The starting design is a nanobody (VHH) of 126 residues, modelled against a tail terminator protein, or possibly one domain of it. Its three CDR loops sit across a patch of target helices and a neighbouring strand.

Target sequence: MTTGAFPDSEDVMCDLAELVVGVGKAYNELPPNLADQLPIAWCFKIGGTCDGITDLANLQTNVIAETRTQALGISNRLREVVLDAGGRKIKGVLIDATEEKNGIRLQPAPAPKQPMIVATYQLAFRRQPPR

Starting nanobody: QVQLVESGGGLVQAGGSLRLSCAASGRERRILDTGWYRQAPGKQRELVAAITVAYIEAYGDFVKGRFTISRGNAKNTVYLQMNSLSVEDTAVYYCAAEDDFQDLEELRDSDDYDYWGQGTQVTVSS

Predicted complex (target, then binder):
């Protein structure tokens, strides 16, 4: 008998990112009017493994802001939040563990006024009741 | 388990300033969402200020820029700087903290904090 489902890791990472960038400013899919919404976080799953008991999800986080300094500052705060999230709940979802997989780095921006800072994290989950 | 200890209360003249401190102690030294609440006799407990683990701040409407919440260098300590005090600010001030992450509405709701200090009295004389 299963006693729940694994959480949606993209939703959880976006929820963590909203603590830093603000409500409605974390996305798993970029909005069409990006420039009007900066700063934002763009988070998506890039892989992971699951053994039926623990889901290990790898998430890329992309912080996009008007300046490199702002994007880096936000990225550093997000890193603190994510690395301290193990054993805590966000919006009713328990995050069993977290780990940094690839550290904060500048990504070449597709547009000159939208610097992007990237990092990769692993979130671990057990099955849980739906939120 | 988290224990919260408030300090810095006392008697102050109207127009004066006080700085309250809330120190968290326990087995784990984690940064917690932390809030200050106050309660005057015969009144309901109300939000004064709160600060998230990501340093986002919230304030009660009555604060009107007079108070500032901040996190100290020791990340388990949170301060409330209170300026331009009036007799209406006389109350017991409580520190509250929550181990789980809160959104902005939860941050403002006293029911969403599991840990509470014993309170420190602030008395503003005219």
């Amino acid at each position: 008998m299963t006693t729940g489902a694994f959480p949606d890791s993209e939703d959880v990472m976006c929820d963590l990112a909203e603590l830093v960038v603000g409500v409605g400013k974390a996305y798993n899919e970029l909005p069409p009017n990006l420039a009007d919404q900066l700063p934002i976080a763009w988070c998506f799953k890039i892989g992971g493994t699951c053994d039926g008991i623990t889901d290990l999800a790898n998430l890329q986080t992309n912080v996009i802001a008007e300046t490199r300094t702002q994007a880096l500052g936000i990225s550093n705060r997000l890193r603190e939040v994510v690395l301290d999230a193990g054993g805590r709940k966000i919006k009713g979802v328990l995050i069993d563990a977290t780990e940094e997989k690839n550290g904060i780095r500048l990504q070449p921006a597709p547009a000159p006024k939208q610097p992007m800072i990237v990092a990769t994290y692993q979130l671990a989950f057990r099955r849980q009741p739906p939120r | 388990q988290v224990q919260l200890v408030e300090s810095g209360g006392g008697l102050v003249q109207a127009g004066g300033s006080l700085r309250l401190s809330c120190a968290a102690s326990g087995r784990e030294r984690r940064i917690l969402d932390t809030g200050w609440y106050r309660q005057a006799p015969g009144k309901q407990r109300e939000l004064v200020a709160a600060i998230t683990v990501a340093y986002i701040e919230a304030y009660g409407d009555f604060v009107k820029g007079r108070f500032t919440i901040s996190r100290g260098n020791a990340k388990n300590t949170v301060y409330l700087q209170m300026n331009s005090l009036s007799v209406e600010d006389t109350a017991v001030y409580y520190c509250a903290a929550e181990d789980d992450f809160q959104d902005l509405e939860e941050l403002r709701d006293s029911d969403d904090y599991d840990y509470w200090g014993q309170g420190t009295q602030v008395t503003v004389s005219s």

All structures here, and all verdicts on whether an edit helps, hurts or leaves binding alone, are computed rather than measured. Numbering runs sequentially along each chain and follows no antibody scheme.

In CDR3, F101 lies among target L16, L19, V81, A85, R88 and I90, and its backbone hydrogen-bonds to that of target K89. Binder D99 forms a salt bridge and a backbone hydrogen bond with target R88, while binder D100 meets target K89. From CDR1, R30 and I31 also reach target R88, and A54 of CDR2 rests on target L19 and V20. This design is the first baseline, meaning the best so far, on which each variant is built and against which it is judged.

The first variant combines I56->L in CDR2 with D100->N in CDR3. I56 only grazes target L19 and V20, whereas D100 lies against target K89 and hydrogen-bonds to its backbone. The pair underperforms in silico and is dropped. The variant cannot be placed reliably on the target. Removing a negative charge beside a lysine may be the cost, but the two edits cannot be separated.

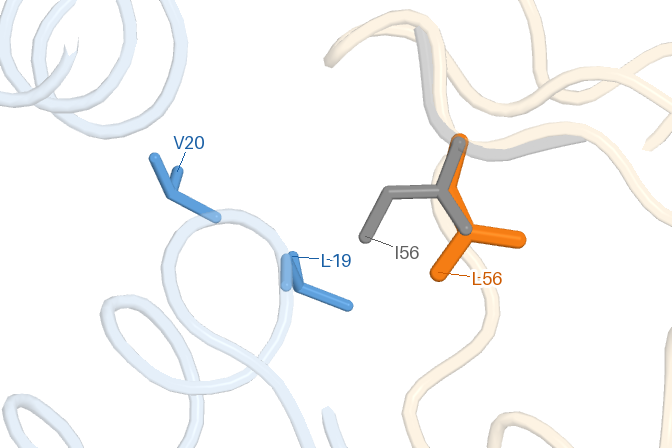
I56->L near target L19 and V20, overlaid on the earlier pose, with the old side chain gray, the new one orange and target residues blue. These views use one predicted model apiece and draw its polar contacts as dashes; the text follows the consensus of the predictions, so the two can differ.

R30->E reverses a charge in CDR1. The arginine hydrogen-bonds to the backbone of target G86 and leans on target R88, despite their shared positive charge. The edit is expected to reduce affinity, so R30 stays. No dependable pose emerges. Glutamate might seem a better partner for an arginine, but its side chain cannot donate a hydrogen bond to a backbone carbonyl, which may matter more here.

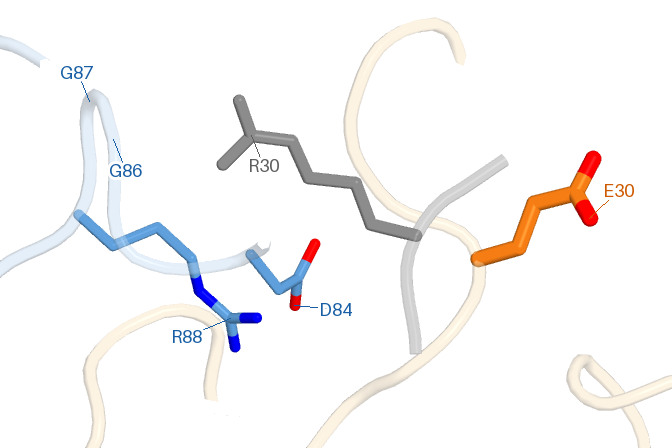
R30->E beside target D84, G86, G87 and R88.

Two CDR2 edits come together in A54->L and I56->V. A54 rests on target L19 and V20, which I56 only brushes. Predicted binding falls below the baseline, and neither edit is kept. The pose is uncertain. Leucine may be too bulky for the space alanine occupies, though the shorter side chain at 56 could also contribute.

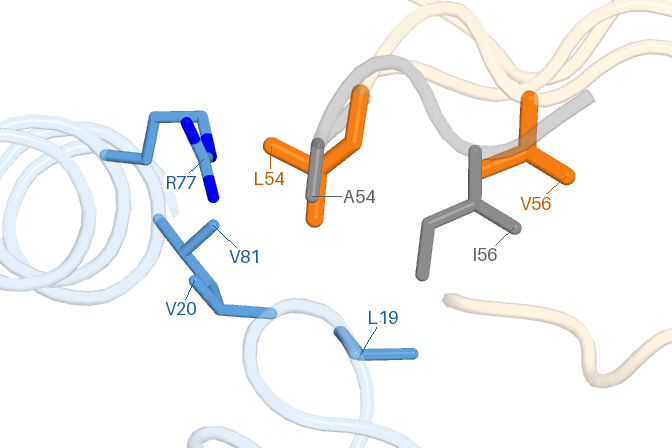
A54->L and I56->V with target L19, V20, R77 and V81.

D100->Y puts an aromatic ring in place of the aspartate that bonds to the backbone of target K89. This variant underperforms by a wide margin in silico and is set aside. It finds no settled position on the target, perhaps because a large neutral ring fits poorly where a short acid meets the strand.

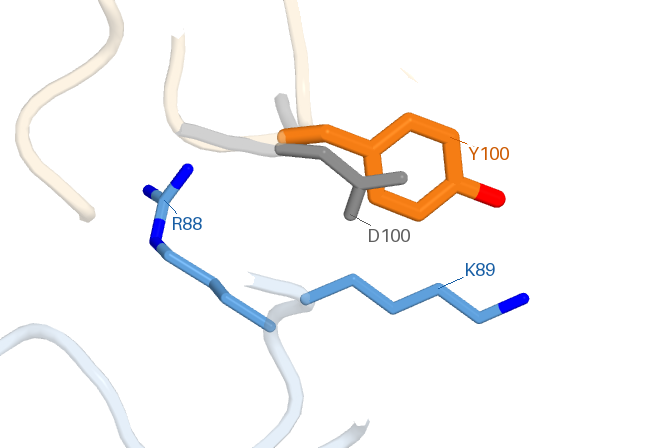
D100->Y next to target R88 and K89.

D103->Y makes the same exchange further along CDR3, at an aspartate with no lasting target contact. It is expected to enhance affinity greatly and becomes the baseline. Y103 lies against target E18, L19, V23 and K91 and hydrogen-bonds to the backbone of target D15. Elsewhere, binder I31 gains a backbone hydrogen bond to target D84, and binder Y55 settles against target R77. The tyrosine probably extends the interface, covering nonpolar surface with its ring while its hydroxyl anchors it to the helix.

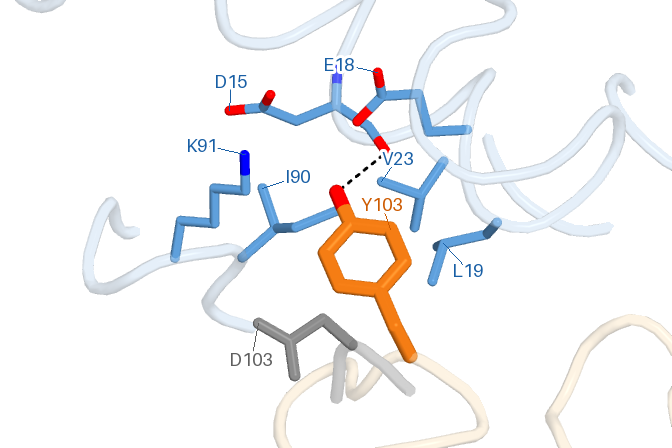
D103->Y among target D15, E18, L19, V23, I90 and K91.

With Y103 in place, D100->Q swaps the acid at target K89 for a longer, neutral amide. A large loss of affinity is predicted, and the baseline stands. No trustworthy pose is available for reading new contacts. Glutamine can still form hydrogen bonds, so the added length or the missing charge is the likelier problem.

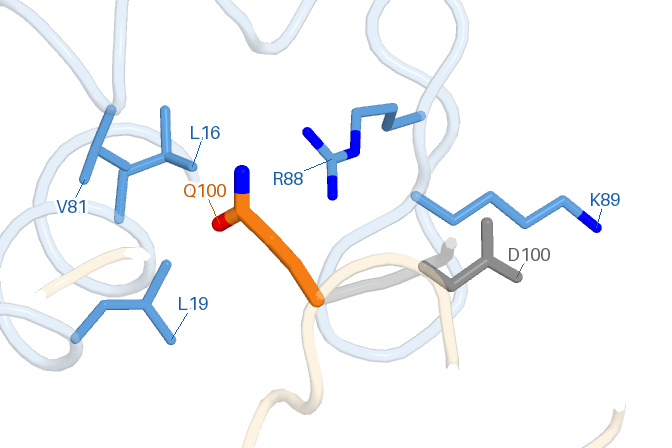
D100->Q overlaid on the earlier pose, with target L16, L19, V81, R88 and K89.

D100->E keeps the charge beside target K89 and lengthens the side chain by one methylene. In silico it falls far short of the baseline and is discarded. Its placement is unresolved. Negative charge alone appears insufficient, which suggests that the short reach of aspartate matters at this strand.

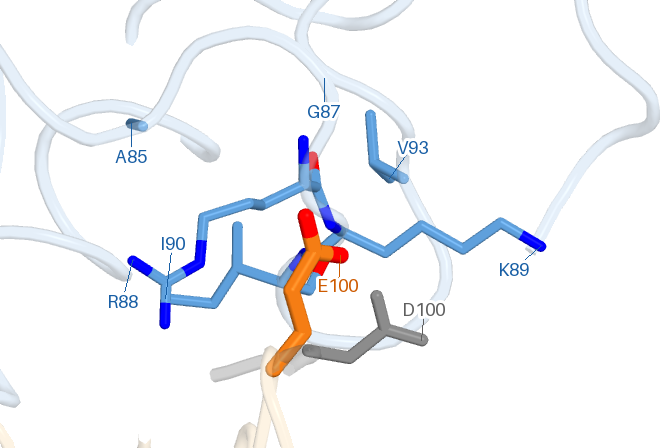
D100->E overlaid on the earlier pose, near target A85, G87, R88, K89 and I90.

Y55->F removes the hydroxyl from the CDR2 tyrosine that rests on target R77. The edit is expected to reduce affinity sharply, and tyrosine is retained. The variant has no reliable pose, and the baseline contacts do not explain so large an effect, since they include no hydrogen bond from this hydroxyl. A polar group may simply be preferred beside the arginine.

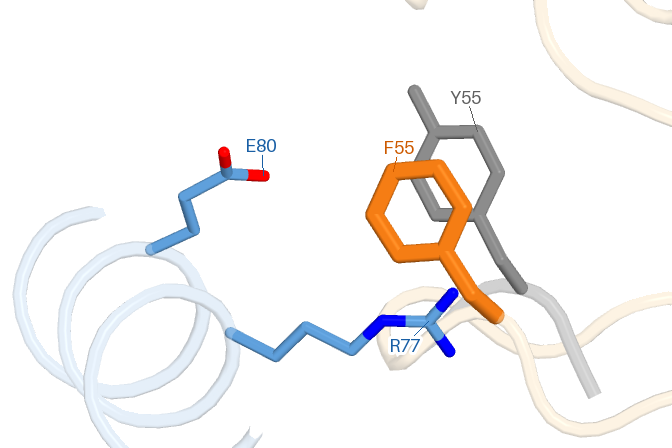
Y55->F with target R77 and E80.

F101->D places an acid where the phenyl ring sits among target L16, L19, V81, A85, R88 and I90. The variant underperforms heavily in silico and goes no further. No convincing complex is predicted. A likely reason is that aspartate gives up the ring's hydrophobic contact and would have to shed water to enter a mostly nonpolar pocket.

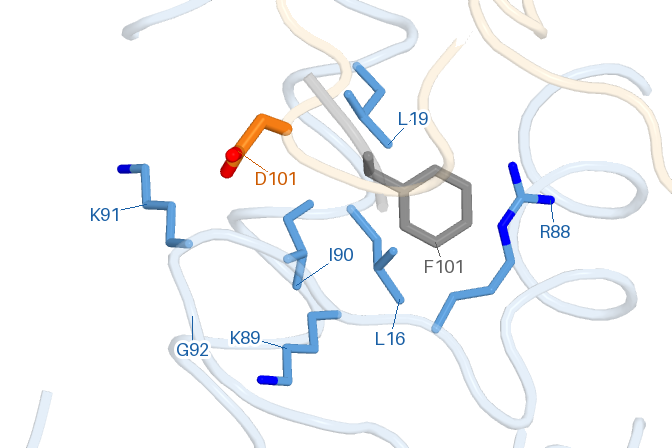
F101->D overlaid on the earlier pose, near target L16, L19, R88, K89 and I90.

A54->G and F101->L each trim a nonpolar side chain. In this baseline A54 touches target V20 and R77, while F101 occupies the pocket between the helices and the strand. Together they are expected to reduce affinity greatly, and the pair is rejected.

L101 keeps target L19, A85, R88 and I90 and the backbone bond to K89, but no longer reaches L16 or V81. G54 only skims target L19, V20, R77 and V81. Binder V53 now meets target V81 and binder I56 meets target L19 and V20, while binder D100 loses both its hydrogen bond and its packing with target K89. Glycine may loosen CDR2 and shift the fit, but this variant isolates neither edit.

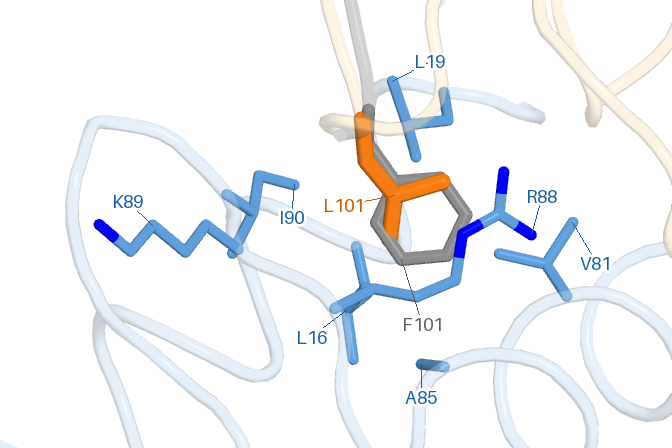
F101->L among target L16, L19, V81, A85, R88, K89 and I90.

Y103->L replaces the tyrosine that spans target E18, L19, V23 and K91 and bonds to the backbone of D15. Computed binding is far weaker, so Y103 remains. Leucine holds on to target V23 alone. Hydrophobic character by itself seems inadequate here, probably because leucine lacks the ring's reach and flat face as well as the hydroxyl.

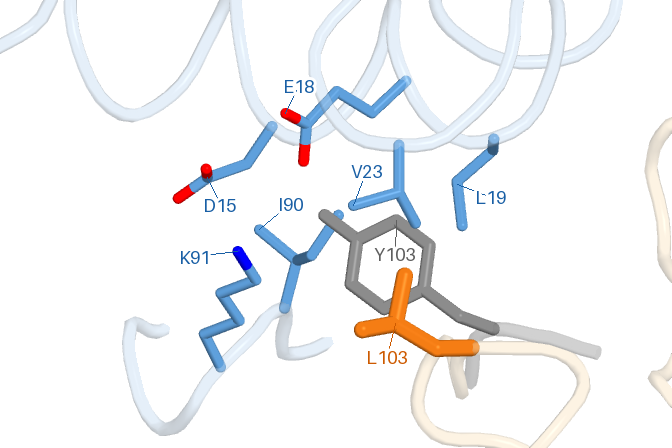
Y103->L with target D15, E18, L19, V23, I90 and K91.

D100->W and Q102->W set a tryptophan on each side of binder F101. D100 engages target K89, and Q102 makes only glancing contact with target L19. The result is far below the baseline in silico, and both edits are dropped. The pose is undetermined. Earlier results at 100 suggest that losing the aspartate could be enough, leaving the effect of W102 unknown.

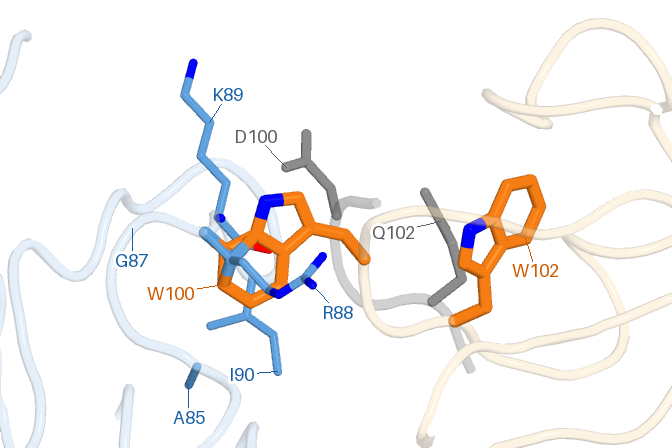
D100->W and Q102->W near target A85, G87, R88, K89 and I90.

D99->N with D100->E alters the neighbouring acids of CDR3. D99 has a salt bridge and a backbone hydrogen bond with target R88, and D100 bonds to the backbone of target K89. A steep drop in affinity is expected, so both aspartates stay. The variant cannot be positioned with confidence. Asparagine cannot form a salt bridge, but D100->E is already very costly alone, so the share due to D99->N is unclear.

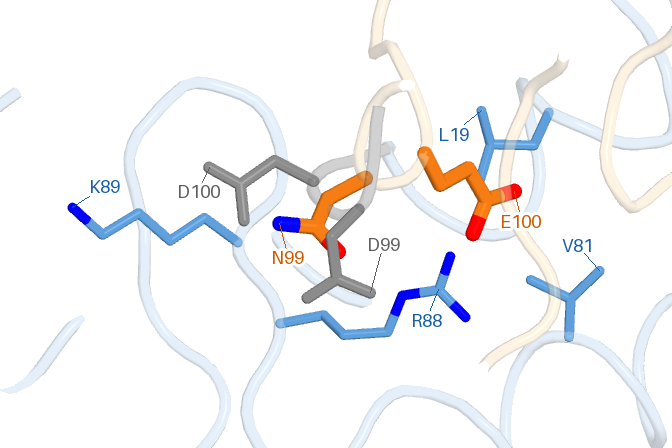
D99->N and D100->E overlaid on the earlier pose, with target L19, V81, R88 and K89.

Y55->D exchanges the ring lying against target R77 for a short acid. It underperforms in silico and is not carried forward. D55 still touches target R77 and adds a salt bridge to it. That charge pair may not repay the loss of a broad ring against the arginine. Taken with the phenylalanine result, this hints that the position favors a ring and a polar tip together.

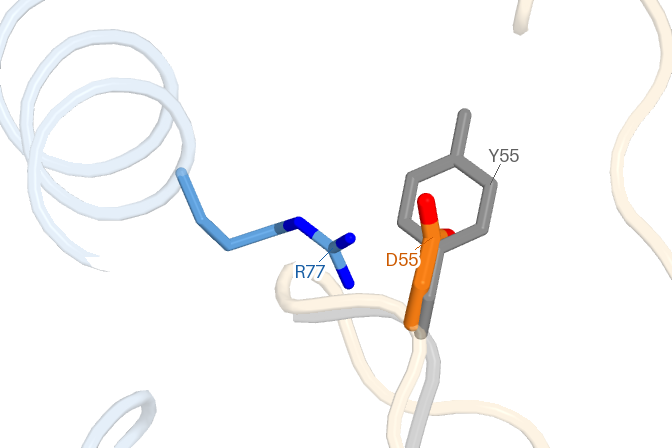
Y55->D beside target R77.

R30->Y comes paired with D100->Q. In the baseline, R30 lies against target D84 and R88 and bonds to the backbone of G86, while D100 holds target K89. The combination is expected to reduce affinity severely, leaving the baseline unchanged. No clear pose is obtained. Since D100->Q alone gives a large predicted loss, little can be concluded about tyrosine at 30.

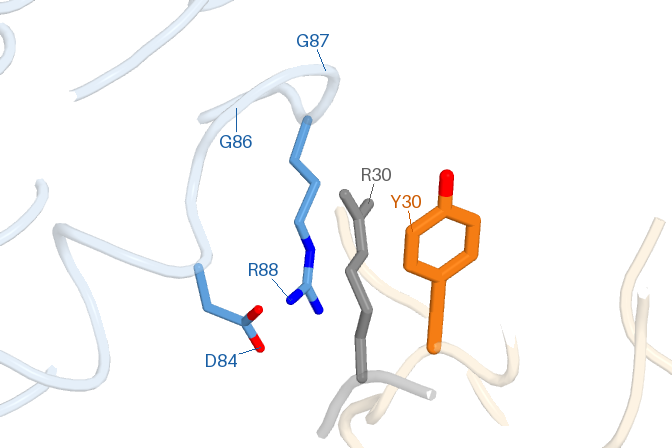
R30->Y overlaid on the earlier pose, with target D84, G86, G87 and R88.

L32->I in CDR1 is combined with F101->L in CDR3. L32 just brushes target R88, and F101 sits in the pocket that includes target L16, L19, V81 and I90. This variant outperforms the baseline in silico, and both edits are carried forward.

I32 still only brushes target R88. L101 contacts target L19, A85, R88 and I90 and keeps the backbone bond to K89, giving up L16 and V81. Binder D100 loses its hydrogen bond to target K89 but stays against it. These contacts do not explain the gain, although β-branched isoleucine might help shape CDR1. F101->L now appears in both a gain and a large loss from the same baseline, so its partner edit seems to matter: A54->G may hurt, L32->I may help, or both.

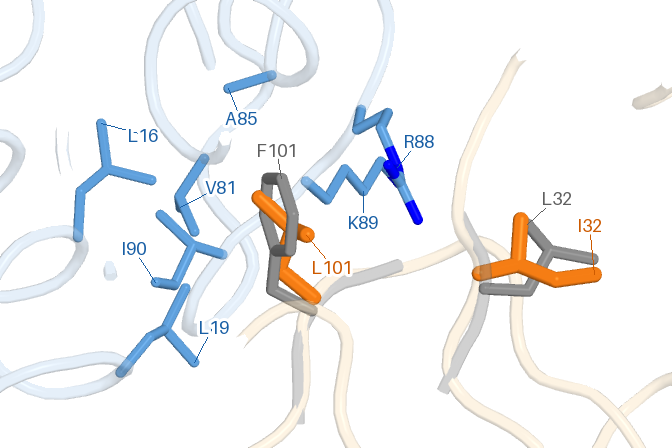
F101->L and L32->I with target L16, L19, V81, A85, R88, K89 and I90.

D100->N and Y103->R both make CDR3 more positive. D100 now simply rests on target K89, and Y103 covers target E18, L19, V23 and K91 while bonding to the backbone of D15. The variant underperforms greatly in silico and is not adopted. N100 still touches target K89, and binder R30 gains a salt bridge to target D84. R103 keeps only target V23 and K91, bringing its positive charge close to that lysine. Lost helix contacts and repulsion are plausible causes, though D100->N may contribute too.

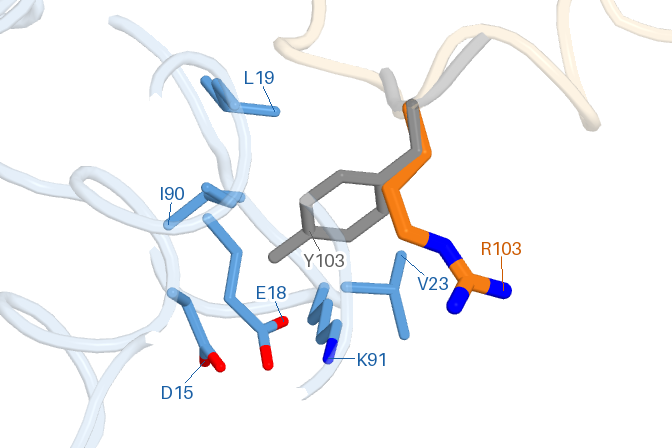
Y103->R among target D15, E18, L19, V23, I90 and K91.

The best design overall carries L32->I, F101->L and D103->Y. It far outperforms the starting design in silico, and its interface is predicted with confidence.

Final nanobody: QVQLVESGGGLVQAGGSLRLSCAASGRERRIIDTGWYRQAPGKQRELVAAITVAYIEAYGDFVKGRFTISRGNAKNTVYLQMNSLSVEDTAVYYCAAEDDLQYLEELRDSDDYDYWGQGTQVTVSS

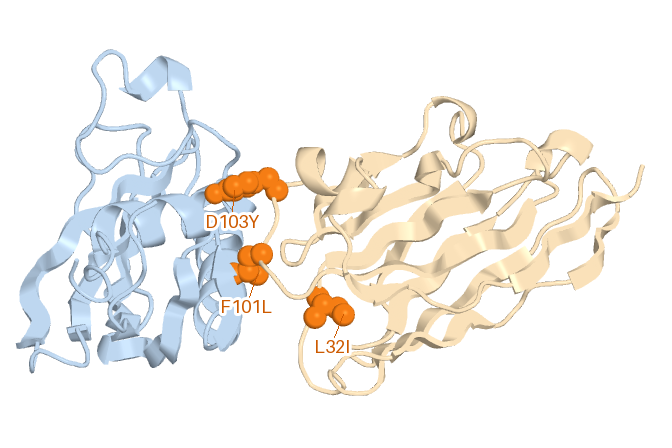
The whole final complex, with the target pale blue, the binder pale orange and the side chains that differ from the start as orange spheres.

The predictions favor a binder whose CDR3 holds the target strand at R88 to I90 and also reaches the helix around D15 to L19. Tyrosine at binder 103 has the clearest support, offering a broad ring and a hydrogen bond to the target backbone. Position 101 calls for a hydrophobic side chain, either phenylalanine or, alongside I32, leucine, with its backbone paired to target K89. Position 100 favors aspartate, as every variant that replaces it underperforms, even though its hydrogen bond appears dispensable. Binder D99 supplies the salt bridge to target R88, but is never tested alone.

Around this core, the predictions favor binder R30 against the backbone of target G86, a small alanine at 54 against target V20 and R77, and tyrosine at 55 against target R77. They argue against acids at 30, 55 and 101, longer or bulkier residues at 100, phenylalanine at 55 and leucine at 103. Arginine at 103 and glycine or leucine at 54 also look unfavorable, on the weaker evidence of paired edits.